The starting design is a nanobody (VHH) that lies across the strands, loops and a helix of a bacterial lipid/polyisoprenoid-binding YceI-like domain-containing protein. All structures and outcomes here come from computation, and none has been measured.

Target sequence: MKFVAALIVTMGVSTAAMAQSVVMDVVLNPMGDFKGKTSDVKGQAVVNGDEVSAENIVVNLKSLKTGVELRDKHTQKHLETEKFPEAVLLSAKGKGGKGTGKIKIRGVEKDISGVYKVEGKTLKAKFKLKLSDFGIEDINYMGVGVEDEVTLAVTVPVK

Starting nanobody: QVQLVESGGGLVQAGGSLRLSCAASGFTFSDYAMAWFRRAPGKEREFVAAINSEDGRTFYTDSVKGRFTISRDHAKNTVSLQMNSLRPEDTAVYYCAAFLPTLKYRPGDELIYWGQGTRVTVSA

Computed backbone of the complex, before any changes:
Amino acid sequence: MKFVAALIVTMGVSTAAMAQSVVMDVVLNPMGDFKGKTSDVKGQAVVNGDEVSAENIVVNLKSLKTGVELRDKHTQKHLETEKFPEAVLLSAKGKGGKGTGKIKIRGVEKDISGVYKVEGKTLKAKFKLKLSDFGIEDINYMGVGVEDEVTLAVTVPVK
Amino acid sequence: QVQLVESGGGLVQAGGSLRLSCAASGFTFSDYAMAWFRRAPGKEREFVAAINSEDGRTFYTDSVKGRFTISRDHAKNTVSLQMNSLRPEDTAVYYCAAFLPTLKYRPGDELIYWGQGTRVTVSA
């Protein structure tokens, strides 16, 4: 066994794996809300003083979990993950805790804006998406539907 | 097998009260939001009240706010609707429903279960 693996493995491996996540908050009126979560996120942010930037942050949408297996399946069906397995933050930049960027989901590119903060070696951001912008139309079934706007909370490492 | 069985309907005079109950079985009760819908004679089924699966928040259609109270009991797998200050326009068949919160609902996707309904008649 390598001595370097024993010293580093317990600290480096666990910390690196847990530094990346996406949480998607979906709000139902009138039924309430649920969360979709994944840690299968690749890429990192760059911080230069008061400014931040990122390119090509890639989220594996097939890995989203909602806590209920039936819901996981239906979420992936609505996102069409067989055809569009990834959400990609193509570019983003921010200053003073506010940022803008461009994301691609279901083959559609859209501008986004939100807030962020840097906490040690990680960047945490929140921004909102309209599901209808990406072809996920609200269907009110007897007055039950999903708010068109969902909130994403993203954690990525900082280079 | 999923079952939602409503009870507690009946005839009541305006200003009176009724308590509806719905017993649920055949699914993981805590994963589902529970709701009451109603269908008045000659009308479409409409939302009345819901209690969500996450934190127990409640929602009401405007016409019943302050008069109706939804609650659920996770130990008994039941949802209830306390209906006070009843009005003739509350006359309807009341349906218990279970909704798995999701991005999109489609009929037949096992995301929505319905009870058979219980009739409430409010006389003037």

Numbering runs sequentially along each chain, without an antibody scheme. The binder's CDR3 makes much of the interface: its Leu103 rests against target Val26, Phe34 and Thr75, while its neighbours line the helix. CDR2 covers target Pro30 to Asp33, and framework side chains meet the target loop carrying Tyr141, Met142 and Val144. Each candidate is compared with the parent, the best design so far.

What do R57K in CDR2 and L111I in CDR3 do?

Result: Predicted binding is unchanged, and the parent stays. Lysine keeps the charge but drops the salt bridge to target Asp33, while isoleucine holds target His74 and lets go of Leu70. Neither lost contact appears essential.

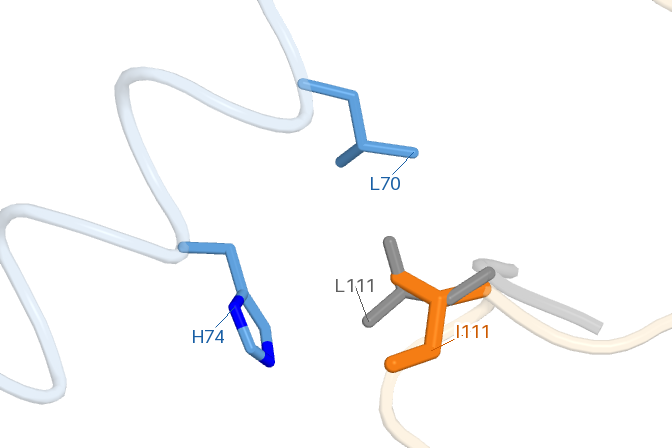
L111I beside target Leu70 and His74, with the old side chain gray, the new one orange and target residues blue. In every panel, a dashed line is a polar contact in that particular model; the description keeps to bonds found in a majority of the models.

How does P101A in CDR3 fare?

Result: It draws level in the prediction and is not kept. Alanine gives up proline's contact with target Leu28 but retains the backbone hydrogen bond to Arg71, suggesting that the ring is dispensable.

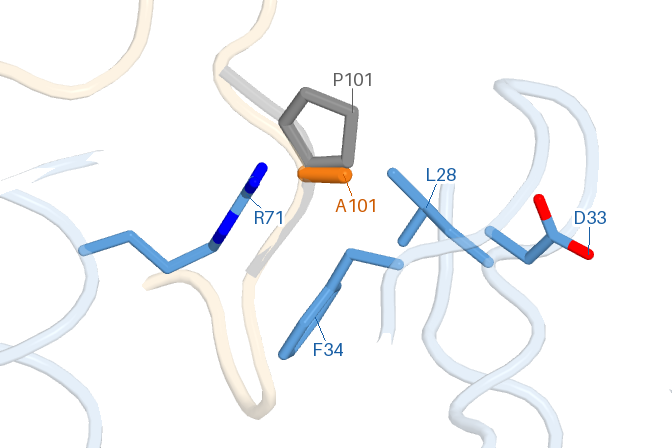
P101A with target Leu28, Asp33, Phe34 and Arg71.

What about N52Q in CDR2 with K104F, P107R and D109L in CDR3?

Result: Computed binding goes down. Binder Gln52 gains hydrogen bonds to the target backbone, and Phe104 settles against the helix. However, binder Arg107 lands near the target's Arg106, and binder Leu109 trades target His74 for Tyr141. Charge repulsion may contribute, though no mutation is isolated.

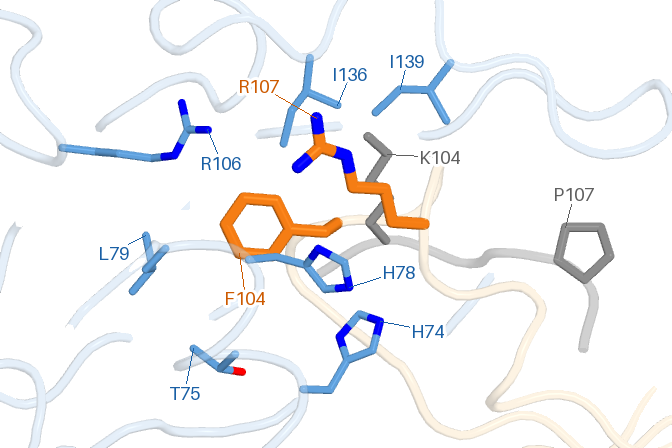
K104F and P107R with target His74, His78, Leu79 and Arg106.

Does pairing A50V in CDR2 with D109E change anything?

Result: Predicted binding holds steady, so neither is retained. Valine shifts from target Met31 to Pro30. The longer glutamate adds hydrogen bonds to target His74 and His78 and a salt bridge to Lys77, yet these bring the pair no net benefit.

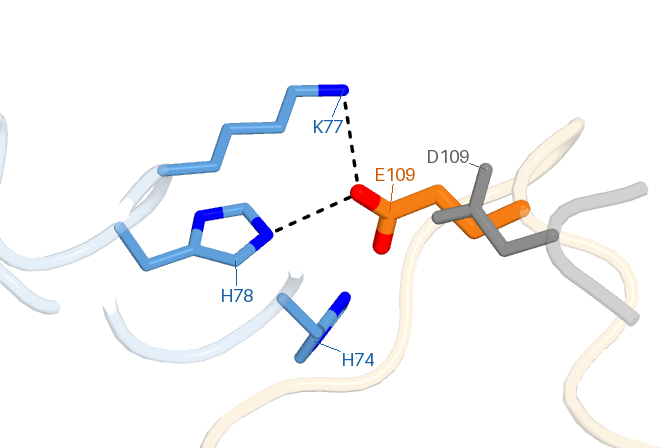
D109E with target His74, Lys77 and His78.

What happens when A50G and F59L shrink two CDR2 side chains?

Result: Computed binding is about the same, and the parent remains. Glycine only grazes target Met31, where alanine sat snugly, and leucine keeps target Pro30 but loses Gly32. This patch seems to tolerate less bulk.

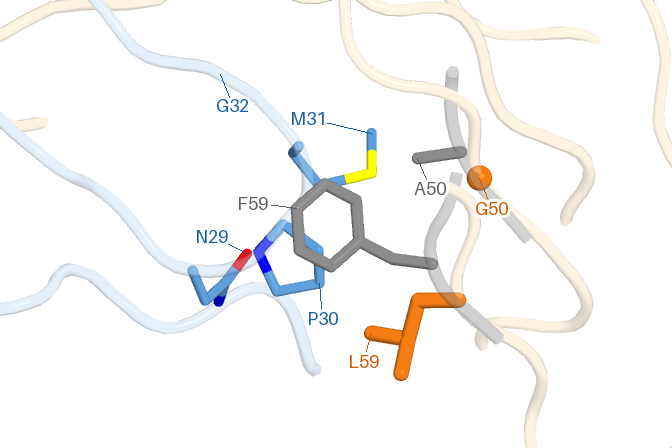
F59L and A50G beside target Asn29 to Gly32.

How does R57Y combine with F99Y, Y105S and D109S in CDR3?

Result: This candidate is a poorer predicted binder. It loses the salt bridge to target Asp33, and binder Tyr99 keeps target Val144 but not Met31. The serines give up packing against target Leu28 and His74. Thinner hydrophobic coverage is one plausible cause.

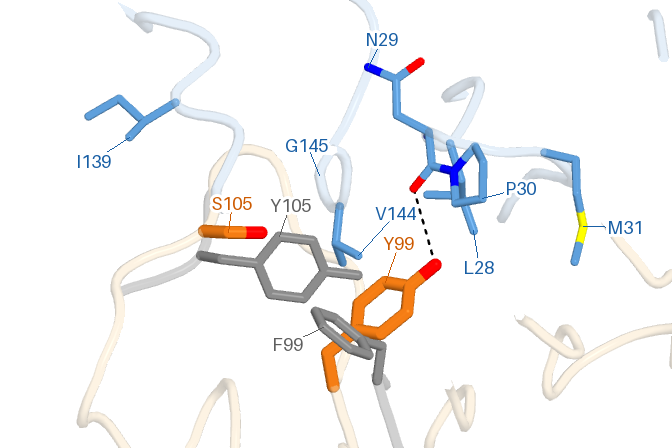
F99Y and Y105S with target Leu28, Met31, Ile139 and Val144.

What comes of A50V together with T102E in CDR3?

Result: Predicted binding is sharply reduced, and the nanobody cannot be placed reliably. In the parent, binder Thr102 lightly brushes a partly hydrophobic site that includes target Leu28, Phe34 and Val146. Burying a charge there could be costly. A50V was tolerated earlier, which casts suspicion on the glutamate without proving it.

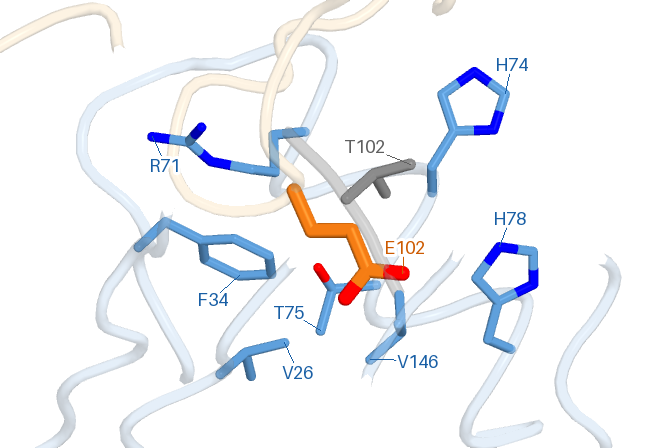
T102E laid onto the parent's pose, with target Val26, Phe34, Arg71, His74 and Val146.

Where do N52Q and the CDR3 mutation L103I lead?

Result: The pair comes out ahead in the prediction and becomes the parent. The longer glutamine still touches target Gly32 and adds a hydrogen bond to the backbone of Asp33. Isoleucine keeps leucine's partners and adds target His78. Elsewhere, binder Glu54 forms a salt bridge with target Arg71. The credit cannot be divided between the mutations.

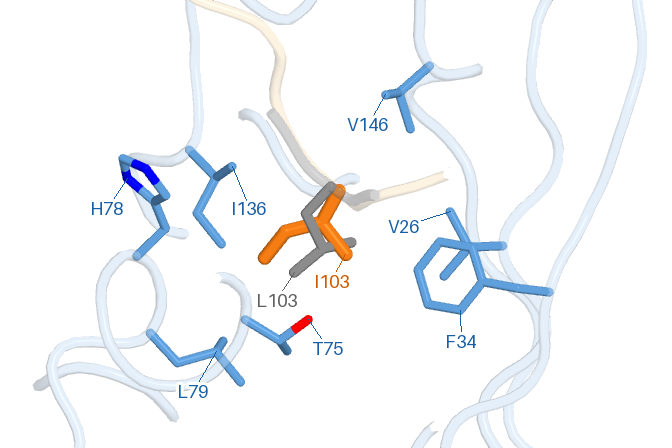
L103I with target Val26, Phe34, Thr75 and His78.

What is the effect of Q52I with I103L, Y105I and I112D in CDR3?

Result: Computed binding goes down steeply. Binder Leu103 and Ile105 both find hydrophobic partners, but Ile52 cannot make glutamine's hydrogen bond, and Asp112 largely abandons target Tyr141 and Val144. The salt bridge to target Arg71 also disappears. Lost polar contacts and a charge beside a hydrophobic loop may both matter.

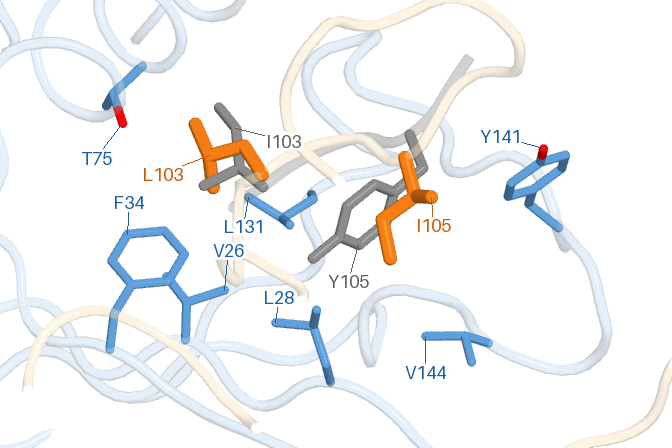
I103L and Y105I with target Val26, Leu28, Phe34, Tyr141 and Val144.

What does P101L do alone?

Result: Predicted binding is essentially unchanged, so the parent stands. Leucine keeps target Leu28 and exchanges Phe34 for Met31 and Gly32. Neighbouring binder residues lose some packing, perhaps offsetting the extra reach.

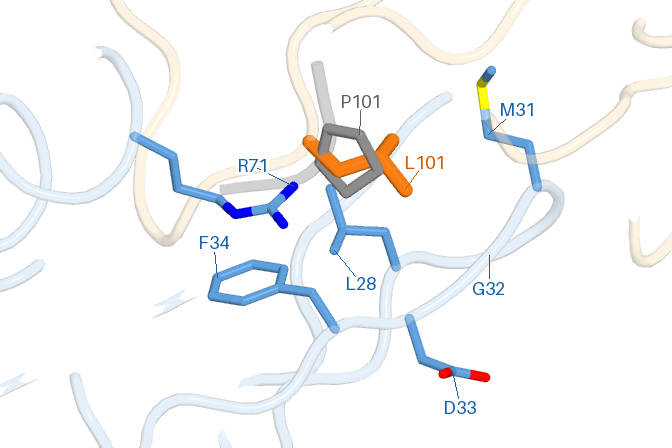
P101L with target Leu28, Met31, Gly32 and Phe34.

And P101L alongside F59S, I103L and I112T?

Result: This set is predicted to boost binding, and all four are carried forward. Binder Ser59 replaces packing against target Met31 with a hydrogen bond to the backbone of Pro30. Binder Leu101 spreads over target Leu28 and Met31 to Asp33. The restored Leu103 lets go of target His78, and binder Thr112 keeps target Tyr141 without Val144. Since P101L alone was neutral, the gain probably needs at least one companion mutation.

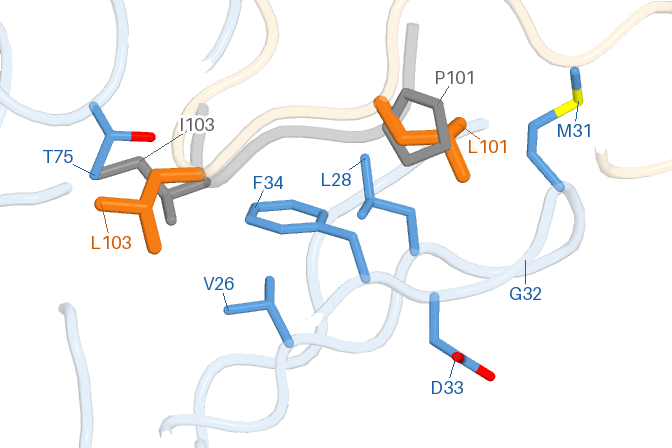
I103L and P101L with target Val26, Leu28, Met31, Phe34 and Thr75.

How do Y32H in CDR1 and D109E perform?

Result: The candidate comes out behind in the prediction. The parent's Tyr32 and Asp109 only skim target Leu70 and His74, respectively, and neither replacement finds a lasting partner. Such small contact changes do not explain the drop.

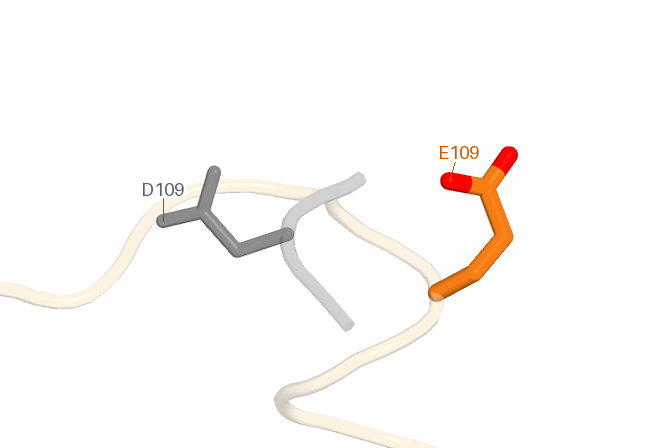
D109E with the parent laid onto the new pose and no target residue near enough to draw.

Does K104Y in CDR3 make a difference?

Result: Computed binding stays level, and lysine is retained. Tyrosine lies against the same target residues, His78 and Ile139, so packing may count for more than charge here.

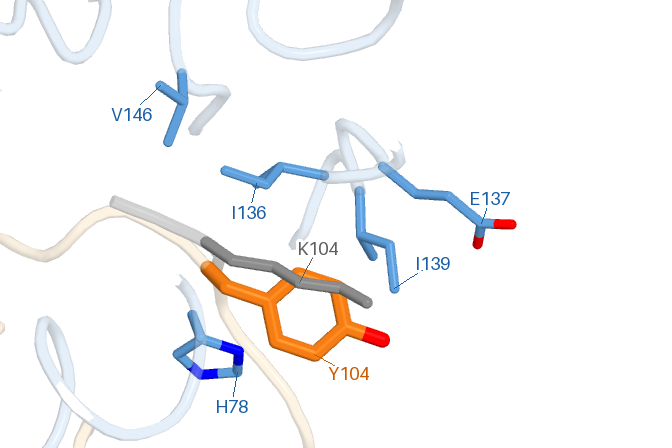
K104Y with target His78, Ile136 and Ile139.

What follows from Q52N, F99I, K104R and Y105L?

Result: Together they are predicted to diminish binding greatly. Binder Asn52 preserves the hydrogen bond to target Asp33, and binder Arg104 adds one to the backbone of target Glu137. But the isoleucine loses target Tyr141 and Val144, while the leucine leaves Tyr141 for Leu28 and Val144. Removing two aromatic rings from around Tyr141 could be the cost.

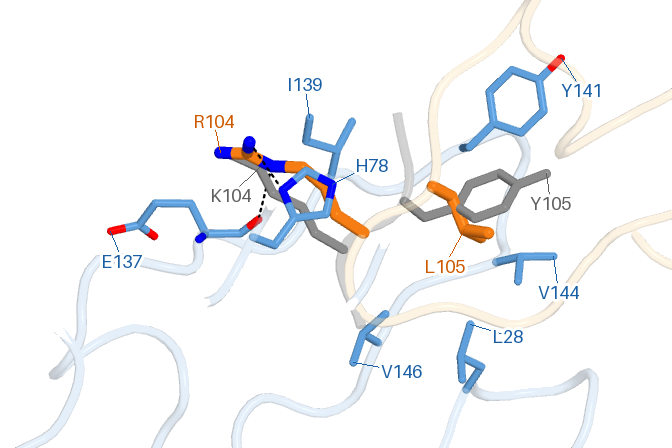
K104R and Y105L with target Leu28, His78, Glu137, Tyr141 and Val144.

What if L101V is the only mutation?

Result: It makes a far poorer predicted binder. Valine loses target Met31 and Gly32 and picks up Phe34. Short reach is an incomplete explanation, because proline and alanine were tolerated in earlier backgrounds. Branching next to the backbone may suit this loop badly.

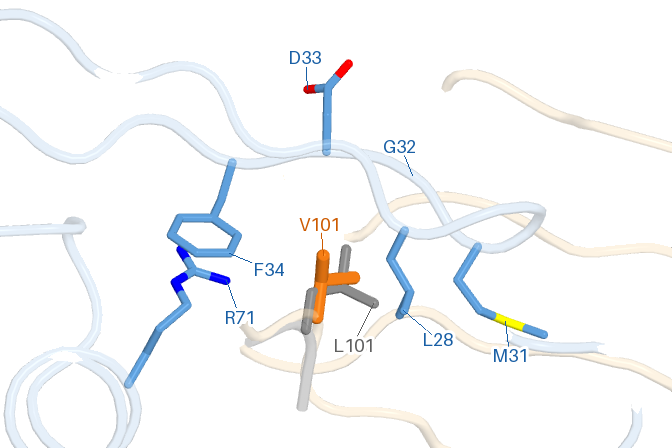
L101V with target Leu28, Met31, Gly32 and Phe34.

How about Y32F, E54R, S59A and L111I, spanning all three CDRs?

Result: Predicted binding is greatly reduced, with no dependable model of the complex. Judging from the parent, E54R would turn the salt bridge with target Arg71 into repulsion, and S59A would remove the hydroxyl that bonds to target Pro30. Both explanations are tentative.

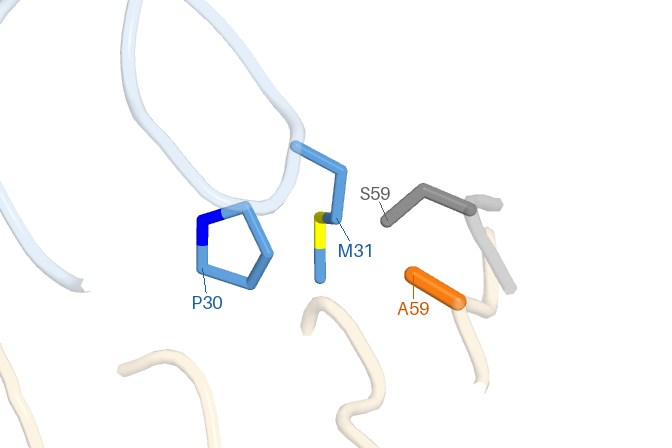
S59A with target Pro30 and Met31.

What does Y105I do by itself?

Result: Predicted binding is improved, and the mutation is kept. Tyrosine leaned on target Tyr141, whereas isoleucine also engages Leu28 and Val144, apparently fitting this hydrophobic patch better. The gain comes even though binder Leu101 loses its backbone hydrogen bond to target Arg71. Y105I earlier belonged to a set that fell far behind, so a poor combination can contain a useful mutation.

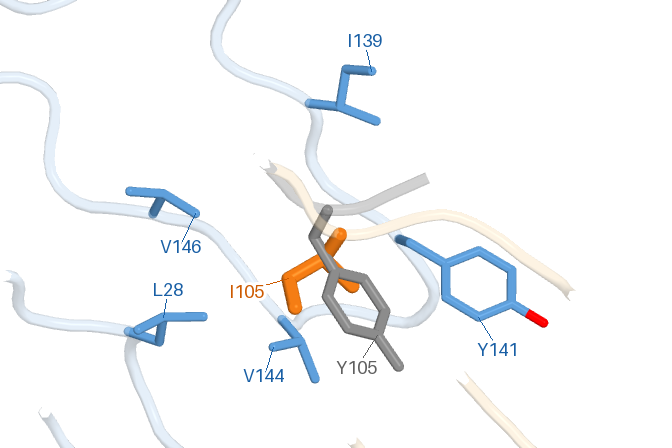
Y105I with target Leu28, Tyr141 and Val144.

This candidate is the best overall. It carries N52Q, F59S, P101L, Y105I and I112T, has a confidently modelled interface, and is a far better predicted binder than the start.

Final nanobody: QVQLVESGGGLVQAGGSLRLSCAASGFTFSDYAMAWFRRAPGKEREFVAAIQSEDGRTSYTDSVKGRFTISRDHAKNTVSLQMNSLRPEDTAVYYCAAFLLTLKIRPGDELTYWGQGTRVTVSA

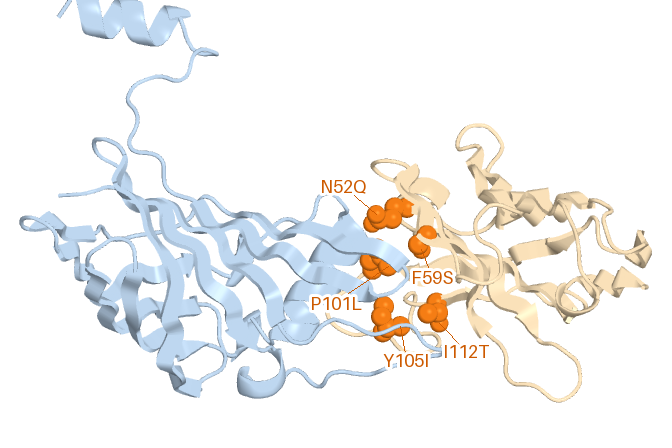
The final complex, with the target pale blue, the binder pale orange and side chains that differ from the start as orange spheres.

For this target, the predictions favor a largely hydrophobic CDR3. Leucine or isoleucine at binder position 103 covers target Val26 and Phe34, and leucine at 101 lies over target Leu28 and Gly32. Phenylalanine at 99 and isoleucine at 105 meet target Tyr141 and Val144, with the framework covering neighbouring Met142. Only Y105I shows a gain in isolation.

Around that core, the favored designs use polar side chains: glutamine at 52 and serine at 59 to bond with the target backbone, and glutamate at 54 opposite target Arg71. Binder positions 50, 57, 104 and 111 tolerate some variation. The clearest thing to avoid is valine at 101. Evidence from combined mutations also argues, less firmly, against acids at 102 or 112, arginine at 54 or 107, and replacing the binder's Phe99.